# A nanobody against a DUF2846 domain-containing protein

An arginine projects from one strand of the target, a DUF2846 domain-containing protein from unclassified Flagellimonas. Around it lie several tyrosines and a helix bearing a glutamate, and this surface was the site for a 120-residue nanobody. Every structure and outcome described here came from a model's prediction, not from an experiment.

Target sequence: MKTTLITFCITLSLLGNTHLSANNGGIDPIQNARVYVYRPANLVGFAWVFNLKLNGEKYAKIRNGKYFVLSLKPGKTTFGIKKKEVTIDLEAGKTYYLRSFIQQGFYIGKLDLVEVTAPFAEQEFARKPMKLVAKE

Starting nanobody: QVQLQESGGGLVQAGGSLRLSCAASGSSSSSAITDWDRQAPGKQRELVATIFSSGTTNYADSVKGRFTISRDNAKNTVYLQMNSLKPEDTAVYYCNASYYEDSTGARRYWGQGTQVTVSS

A model of the two together, with the target as the first chain:
């Protein structure tokens, strides 16, 4: 009886570990949206940490010169930093780029968060080194 | 239409090395961004290494100093050299790459993945 139960548990564990199949021919098997969240390095406000909200709730921290990548379920999703919000209807298999930055003004910088096009963001990544970090 | 094909996965003992390849076909240009992601059983997919068209690279902290991403533009191939492998590196590794379509668009392509298993 103990030996049979141990064998069953081992078999279930092995089955669970082997089902991450690669047979999807270039398609992400989960079909989530891929969202890059990035902040180009800037000496202005370099010590400030931006608090990213997802659908109104604290979700991550965005540090100067850093980026991270999110895998999010499809659907209408609102990203926010302080009072600045951007809403995207995320589609399966698509990639999105959110640029966060301090927009320089006369006397104070303004925090901003915008969706940018893939060519724009990917050119910024190519020209300005940003460090990959885990979502905080 | 771009197709990405991973190869080089397999079973290796802890401390060993593997080199993964991601060969691209169907494009006359190199990618803007090529990523290696991995997904371990029961975990979310994570980005482990990136190479940009400029040649700049980035790594997740968990693989820094052990993994090296590189590109051979003549072969349209991106490599992931994995050294000092640990059991926690066990995962399916996916290459994925972004290619410009026009001035406003880019498309991301994914390989089917290659299994890496690191035994103790």
């Amino acid at each position: 009886m103990k030996t049979t139960l141990i064998t069953f548990c081992i078999t279930l564990s092995l089955l669970g570990n082997t089902h991450l199949s690669a047979n999807n021919g270039g398609i992400d098997p989960i079909q989530n949206a891929r969202v890059y969240v990035y902040r180009p390095a800037n000496l202005v406000g370099f010590a400030w940490v931006f608090n990213l909200k997802l659908n109104g709730e604290k979700y991550a921290k965005i540090r100067n010169g850093k980026y991270f990548v999110l895998s999010l379920k499809p659907g209408k999703t609102t990203f926010g930093i302080k009072k600045k919000e951007v809403t995207i209807d995320l589609e399966a298999g698509k990639t999105y780029y959110l640029r966060s930055f301090i927009q320089q003004g006369f006397y104070i910088g303004k925090l901003d968060l915008v969706e940018v096009t893939a060519p724009f963001a990917e050119q910024e990544f190519a020209r300005k080194p940003m460090k990959l970090v885990a979502k905080e | 239409q771009v197709q990405l094909q991973e190869s080089g996965g397999g079973l290796v003992q802890a401390g060993g090395s593997l080199r993964l390849s991601c060969a691209a076909s169907g494009s006359s240009s190199s990618s803007a961004i090529t990523d290696w992601d991995r997904q371990a059983p029961g975990k979310q997919r994570e980005l482990v290494a990136t190479i940009f068209s400029s040649g700049t690279t980035n790594y997740a902290d968990s693989v820094k100093g052990r993994f090296t991403i590189s590109r051979d533009n003549a072969k349209n191939t991106v490599y992931l050299q994995m050294n000092s492998l640990k059991p926690e590196d066990t995962a399916v590794y996916y290459c994925n790459a972004s290619y410009y379509e026009d001035s406003t668009g880019a498309r991301r392509y994914w390989g089917q993945g290659t299994q890496v298993t690191v035994s103790s």

Numbering is sequential along each chain and follows no antibody scheme. At the start, the target's Arg34 formed salt bridges with the binder's Asp35, in CDR1, and Asp37, in the framework. The binder's Ile33, Phe52 and Tyr100 lay against the target helix that carries Pro119, Glu122 and Phe125. Each trial altered the best design so far, called the template.

## The CDR2 edge and the target helix

Trial 1 changed threonine 56 to serine in CDR2, and with this replacement predicted affinity stayed about the same. The threonine had only grazed the target's Ala126, and the serine made no lasting contact, so the lost methyl group probably contributed little. The starting design remained the template.

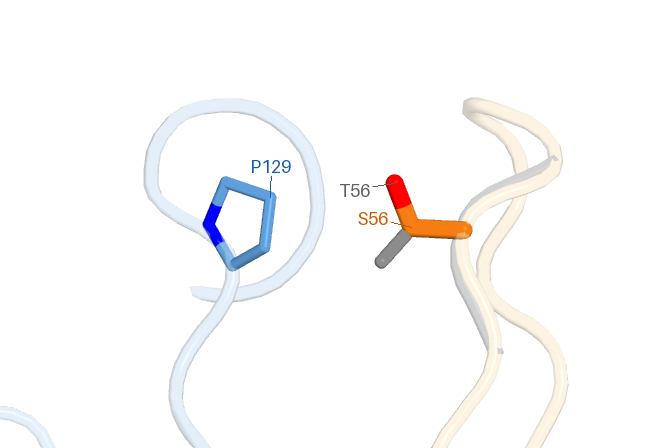
Threonine 56 to serine near the target's Pro129, with the old binder laid onto the new pose, the old side chain gray, the new one orange and the target blue. Throughout, dashed lines are the polar contacts of just the one model drawn; the text goes by what most predictions agree on, which may be fewer bonds.

Trial 2 combined tyrosine 59 to leucine in CDR2 with tyrosine 100 to histidine in CDR3, which seemed to leave modelled affinity about where it was. Either residue at 59 merely brushed the target's Leu132. Tyr100 had rested against the target's Pro119 and Glu122; histidine kept the proline contact and hydrogen-bonded to the glutamate, so one polar ring may have stood in for another. The binder's Arg45 also gained a hydrogen bond to the target's Ser71. Neither replacement was kept.

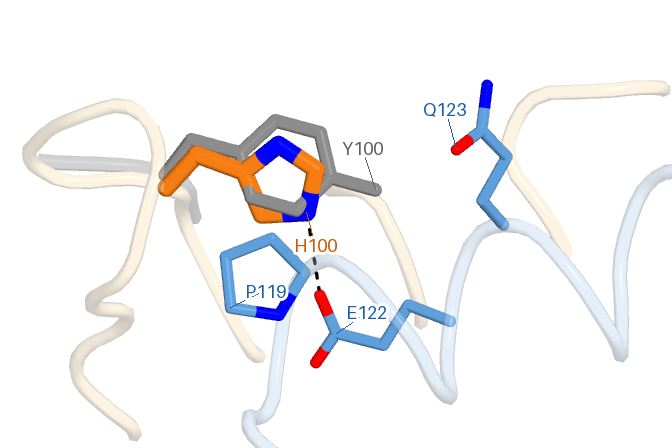
Tyrosine 100 to histidine, with the target's Pro119, Glu122 and Gln123.

## CDR1 and the target's Arg34 and Tyr36

Trial 3 changed aspartate 35 to threonine, and the prediction, in a word, was worse. The aspartate had paired with the target's Arg34 and hydrogen-bonded to its Tyr36, whereas threonine offered only a hydrogen bond to Arg34. The pose shifted: the binder's Ser53 and Asn96 gained hydrogen bonds to the target's Glu122 and Arg34, respectively, while its Ile33 and Arg108 lost their packing against Glu122 and Tyr36. The new bonds apparently could not make up for a charge pair, and the template stood.

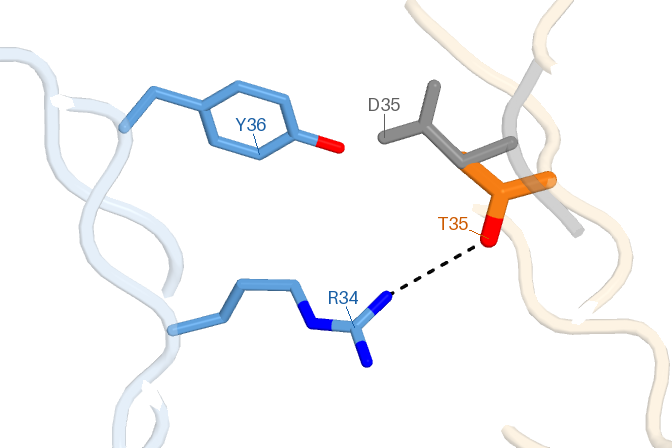
Aspartate 35 to threonine, with the target's Arg34 and Tyr36.

Trial 4 changed aspartate 35 to valine, and the expected effect on affinity was severely detrimental. No reliable pose emerged, so there were no new contacts to inspect. Valine resembles threonine in shape but lacks its hydroxyl, and presumably left the target's Arg34 and Tyr36 without a polar partner at this position. Asp35 stayed.

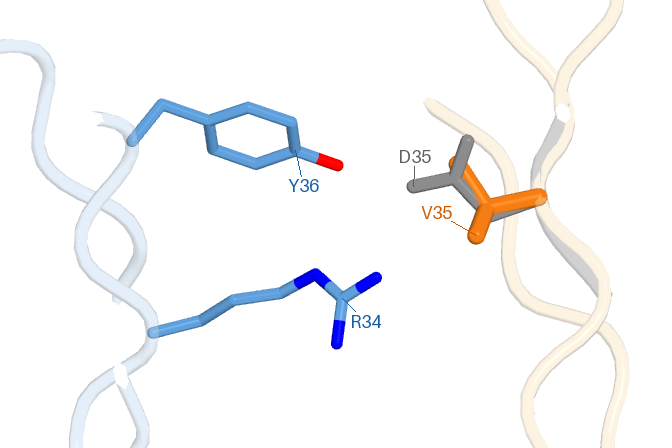
Aspartate 35 to valine, laid onto the earlier design's pose, with the target's Arg34 and Tyr36.

Trial 5 paired isoleucine 33 to leucine in CDR1 with threonine 104 to glycine in CDR3, and predicted affinity increased. Isoleucine had leaned on the target's Glu122, while leucine settled against Tyr36, a plausible partner for a hydrocarbon side chain. Position 104 skimmed the target's Thr117 and Pro119 both before and after. Elsewhere, the binder's Phe52 gained packing against Glu122, and its Glu101 formed a salt bridge with the target's Lys94. Leucine's shape or glycine's flexibility could have helped, but the trial did not separate them. Both entered the template.

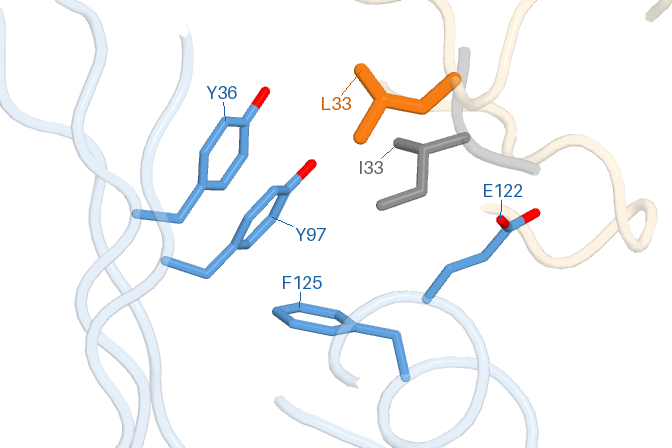
Isoleucine 33 to leucine, with the target's Tyr36, Tyr97, Glu122 and Phe125.

## CDR2 and the loop beyond the helix

Trial 6 changed asparagine 58 to aspartate in CDR2, which appeared to leave computed affinity lower. Asparagine had lain against the target's Tyr67 and hydrogen-bonded to the backbone of Met130. Aspartate kept that packing and bonded instead to Tyr67 and the backbone of Leu132. These contacts alone do not explain the decline, though the cost may have come from exchanging an amide, which can donate hydrogen bonds, for a charge that must shed water. Asn58 was retained.

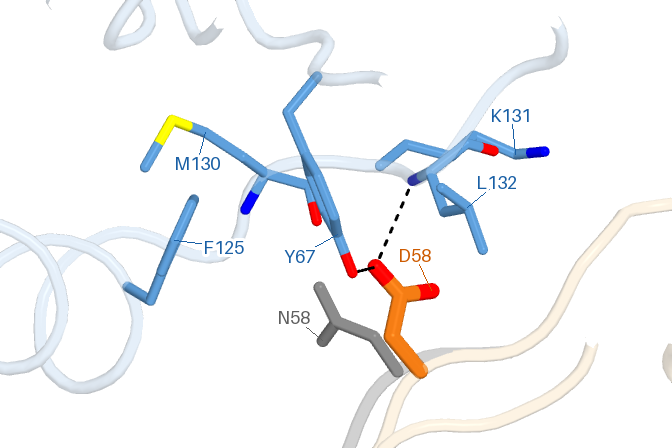
Asparagine 58 to aspartate, with the target's Tyr67, Phe125, Met130, Lys131 and Leu132.

Trial 7 joined asparagine 58 to proline with serine 98 to arginine in CDR3, and the prediction, in short, was far worse. The binder could not be placed with confidence. Proline lacks the amide that had reached the target's Met130 and constrains the backbone, while arginine is much bulkier than a serine that by then only grazed the target's Thr95. Either could have been responsible, and both were discarded.

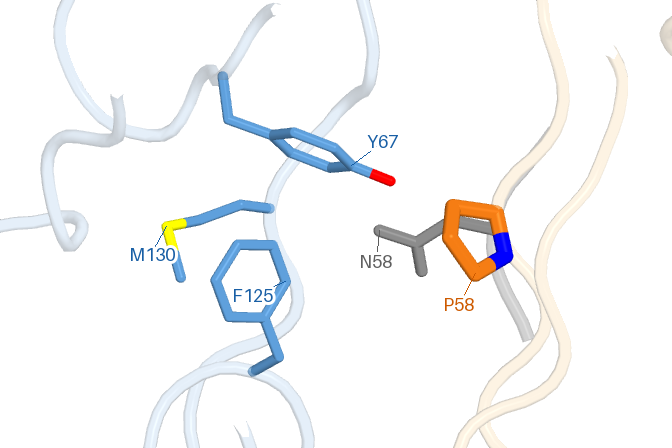
Asparagine 58 to proline, with the target's Tyr67, Phe125 and Met130.

## CDR3 and CDR1 across the helix and strands

Trial 8 changed tyrosine 100 to proline, with a detrimental effect on predicted affinity. In the template, the tyrosine covered the target's Ala118, Pro119 and Glu122 and hydrogen-bonded to that glutamate. Proline held no stable contact, and the binder's Phe52 also lost its packing with Glu122. The binder's Leu33 gained contact with the target's Tyr97, but its Lys64 came near the similarly charged Lys131 of the target. Since histidine had been tolerated, the helix seemed to favor an aromatic ring with a polar group. Tyr100 stayed.

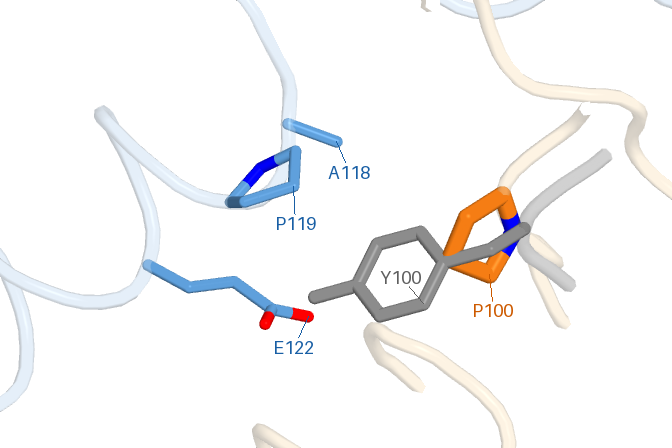
Tyrosine 100 to proline, with the target's Ala118, Pro119 and Glu122.

Trial 9 combined aspartate 35 to tyrosine with arginine 107 to lysine in CDR3, and expected affinity fell sharply. No dependable pose was found. Arg107 had hydrogen-bonded to the backbone of the target's Ala92 and lain against its Lys94 despite their like charges. Losing the bonds from Asp35 to the target's Arg34 and Tyr36 was the likelier cause, given the earlier trials there, but the lysine was never tested alone. Neither replacement was carried forward.

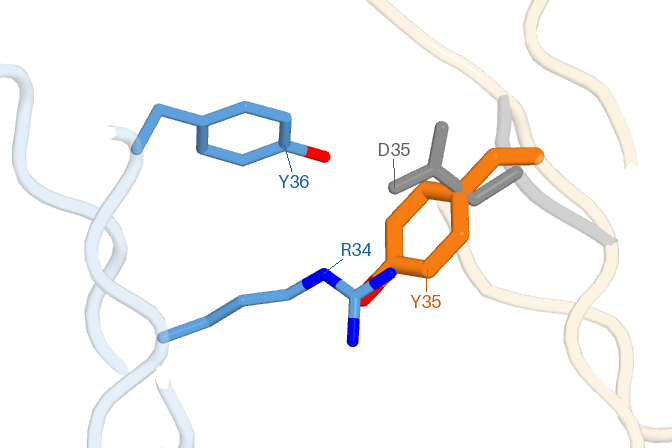
Aspartate 35 to tyrosine, laid onto the earlier design's pose, with the target's Arg34 and Tyr36.

Trial 10 changed serine 29 to leucine in CDR1, which seemed to leave modelled affinity higher. Neither residue touched the target consistently, so the contacts do not explain the gain. An effect on the loop's shape is possible, though only a guess. Leu29 joined the template.

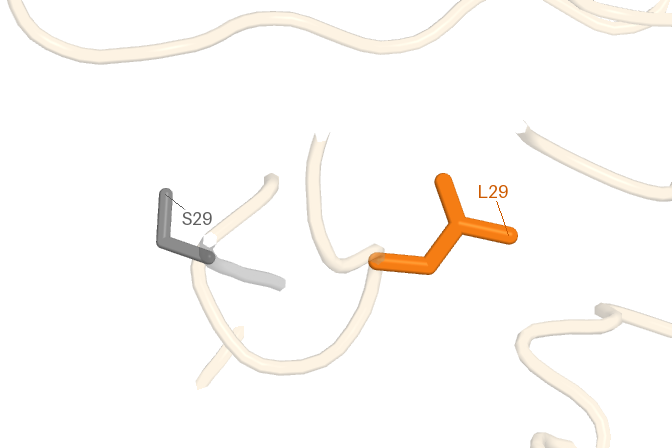
Serine 29 to leucine, with the old binder laid onto the new pose and no target residue near enough to draw.

## Around the target's Glu122 and Thr95

Trial 11 paired leucine 33 to isoleucine with serine 53 to aspartate in CDR2, and the predicted result, put briefly, was much worse. Leu33 now rested on the target's Glu122, and the restored isoleucine did likewise. Ser53 had hydrogen-bonded to that glutamate, whereas aspartate set a negative charge beside it. Repulsion is a natural reading, although undoing a replacement from trial 5 may also have cost something. The template was unchanged.

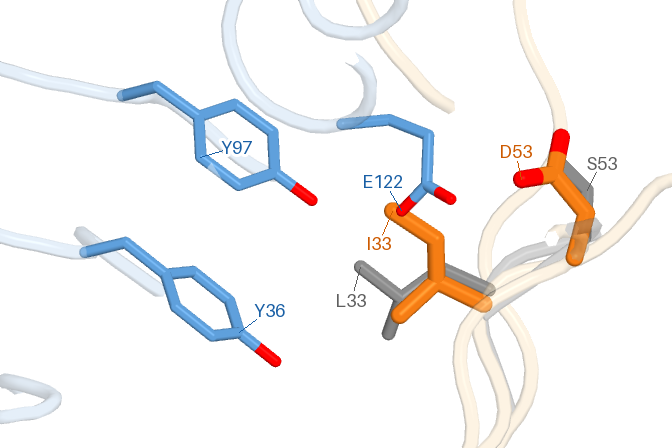
Leucine 33 to isoleucine and serine 53 to aspartate, with the target's Tyr36, Tyr97 and Glu122.

Trial 12 changed serine 98 to lysine, and the computed effect on affinity was strongly detrimental. The serine had scarcely reached the target's Thr95, yet the variant had no trustworthy pose. A long, positive side chain may have lacked room here, which would also fit the arginine of trial 7. A residue can make little contact and still be hard to replace, and Ser98 was kept.

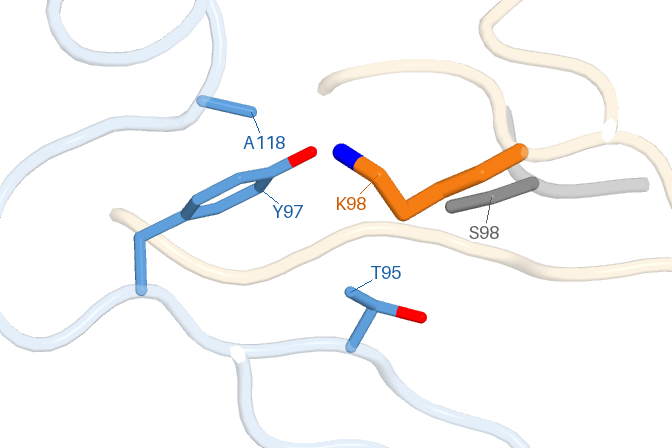
Serine 98 to lysine, with the target's Thr95, Tyr97 and Ala118.

Trial 13 combined leucine 33 to lysine with serine 98 to isoleucine, and predicted affinity dropped steeply. Lysine might have paired with the target's Glu122, where leucine had rested, but no convincing complex formed. Isoleucine added bulk without charge at 98, consistent with a size limit, although the lysine could equally have done the damage. Both were dropped.

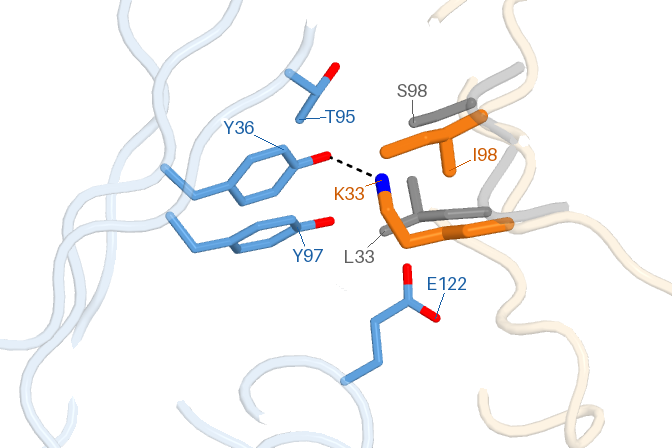
Leucine 33 to lysine and serine 98 to isoleucine, with the target's Tyr36, Thr95, Tyr97 and Glu122.

## The CDR3 tip and the CDR2 edge

Trial 14 changed glycine 105 to arginine in CDR3, which appeared to leave predicted affinity higher. Glycine had only brushed the target's Ala118. Arginine lay against the target's Tyr96 and formed a salt bridge with its Glu115, a setting that suits a long side chain with a flat, positive tip. This apparently outweighed the loss of the hydrogen bond from the binder's Arg107 to the target's Ala92 backbone. Arg105 entered the template.

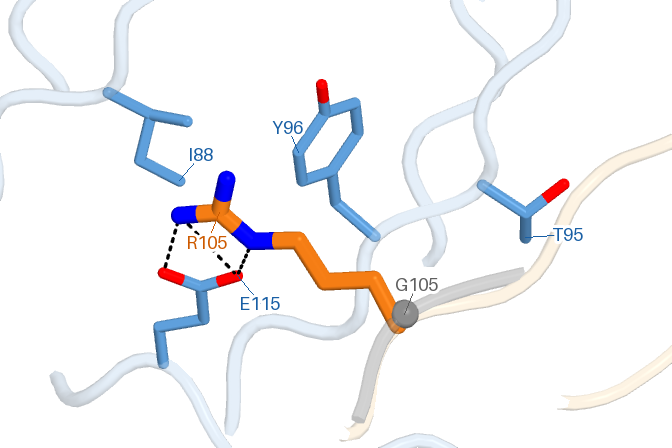
Glycine 105 to arginine, with the target's Ile88, Thr95, Tyr96 and Glu115.

Trial 15 changed threonine 56 to valine, and the prediction, in a word, was neutral. Valine sat against the target's Ala126, which threonine had hardly reached. As with serine, the difference seemed to matter little, and Thr56 remained.

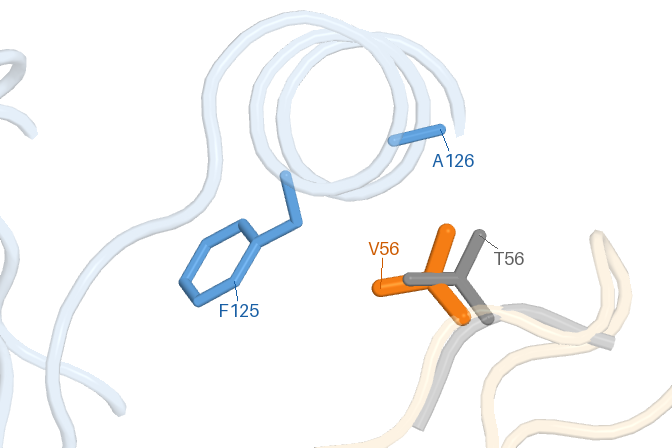
Threonine 56 to valine, with the target's Phe125 and Ala126.

## The whole interface

The best design came from trial 14 and carried serine 29 to leucine, isoleucine 33 to leucine, threonine 104 to glycine and glycine 105 to arginine. It was predicted to be far better than the start, with a confidently modelled interface.

Final nanobody: QVQLQESGGGLVQAGGSLRLSCAASGSSLSSALTDWDRQAPGKQRELVATIFSSGTTNYADSVKGRFTISRDNAKNTVYLQMNSLKPEDTAVYYCNASYYEDSGRARRYWGQGTQVTVSS

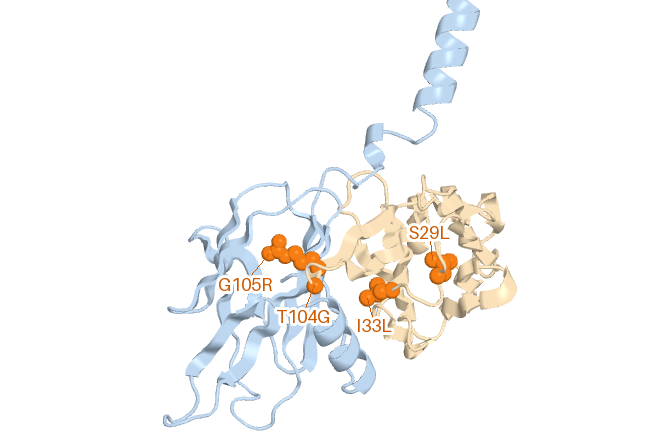
The final complex, with the target pale blue, the binder pale orange and the side chains that differ from the start as orange spheres.

The predictions favored meeting the target's charges with opposite ones: the binder's Asp35 and Asp37 against Arg34, Arg105 against Glu115, Glu101 against Lys94 and Asp61 against Lys131. Of these binder positions, only 35 and 105 were tested directly. Along the target helix, the preferred binder offered hydrophobic Leu33 and Phe52 and a polar aromatic ring at 100. It also kept an amide at 58 and a small serine at 98, and gained from Leu29 for reasons unknown, while position 56 tolerated small changes.

The predictions argued against removing the binder's negative charge at 35, placing aspartate at 58 or proline at 100, and putting a long, positive side chain at 98. With less certainty, they also disfavored other bulky residues at 98 and an acid at 53, beside the target's Glu122.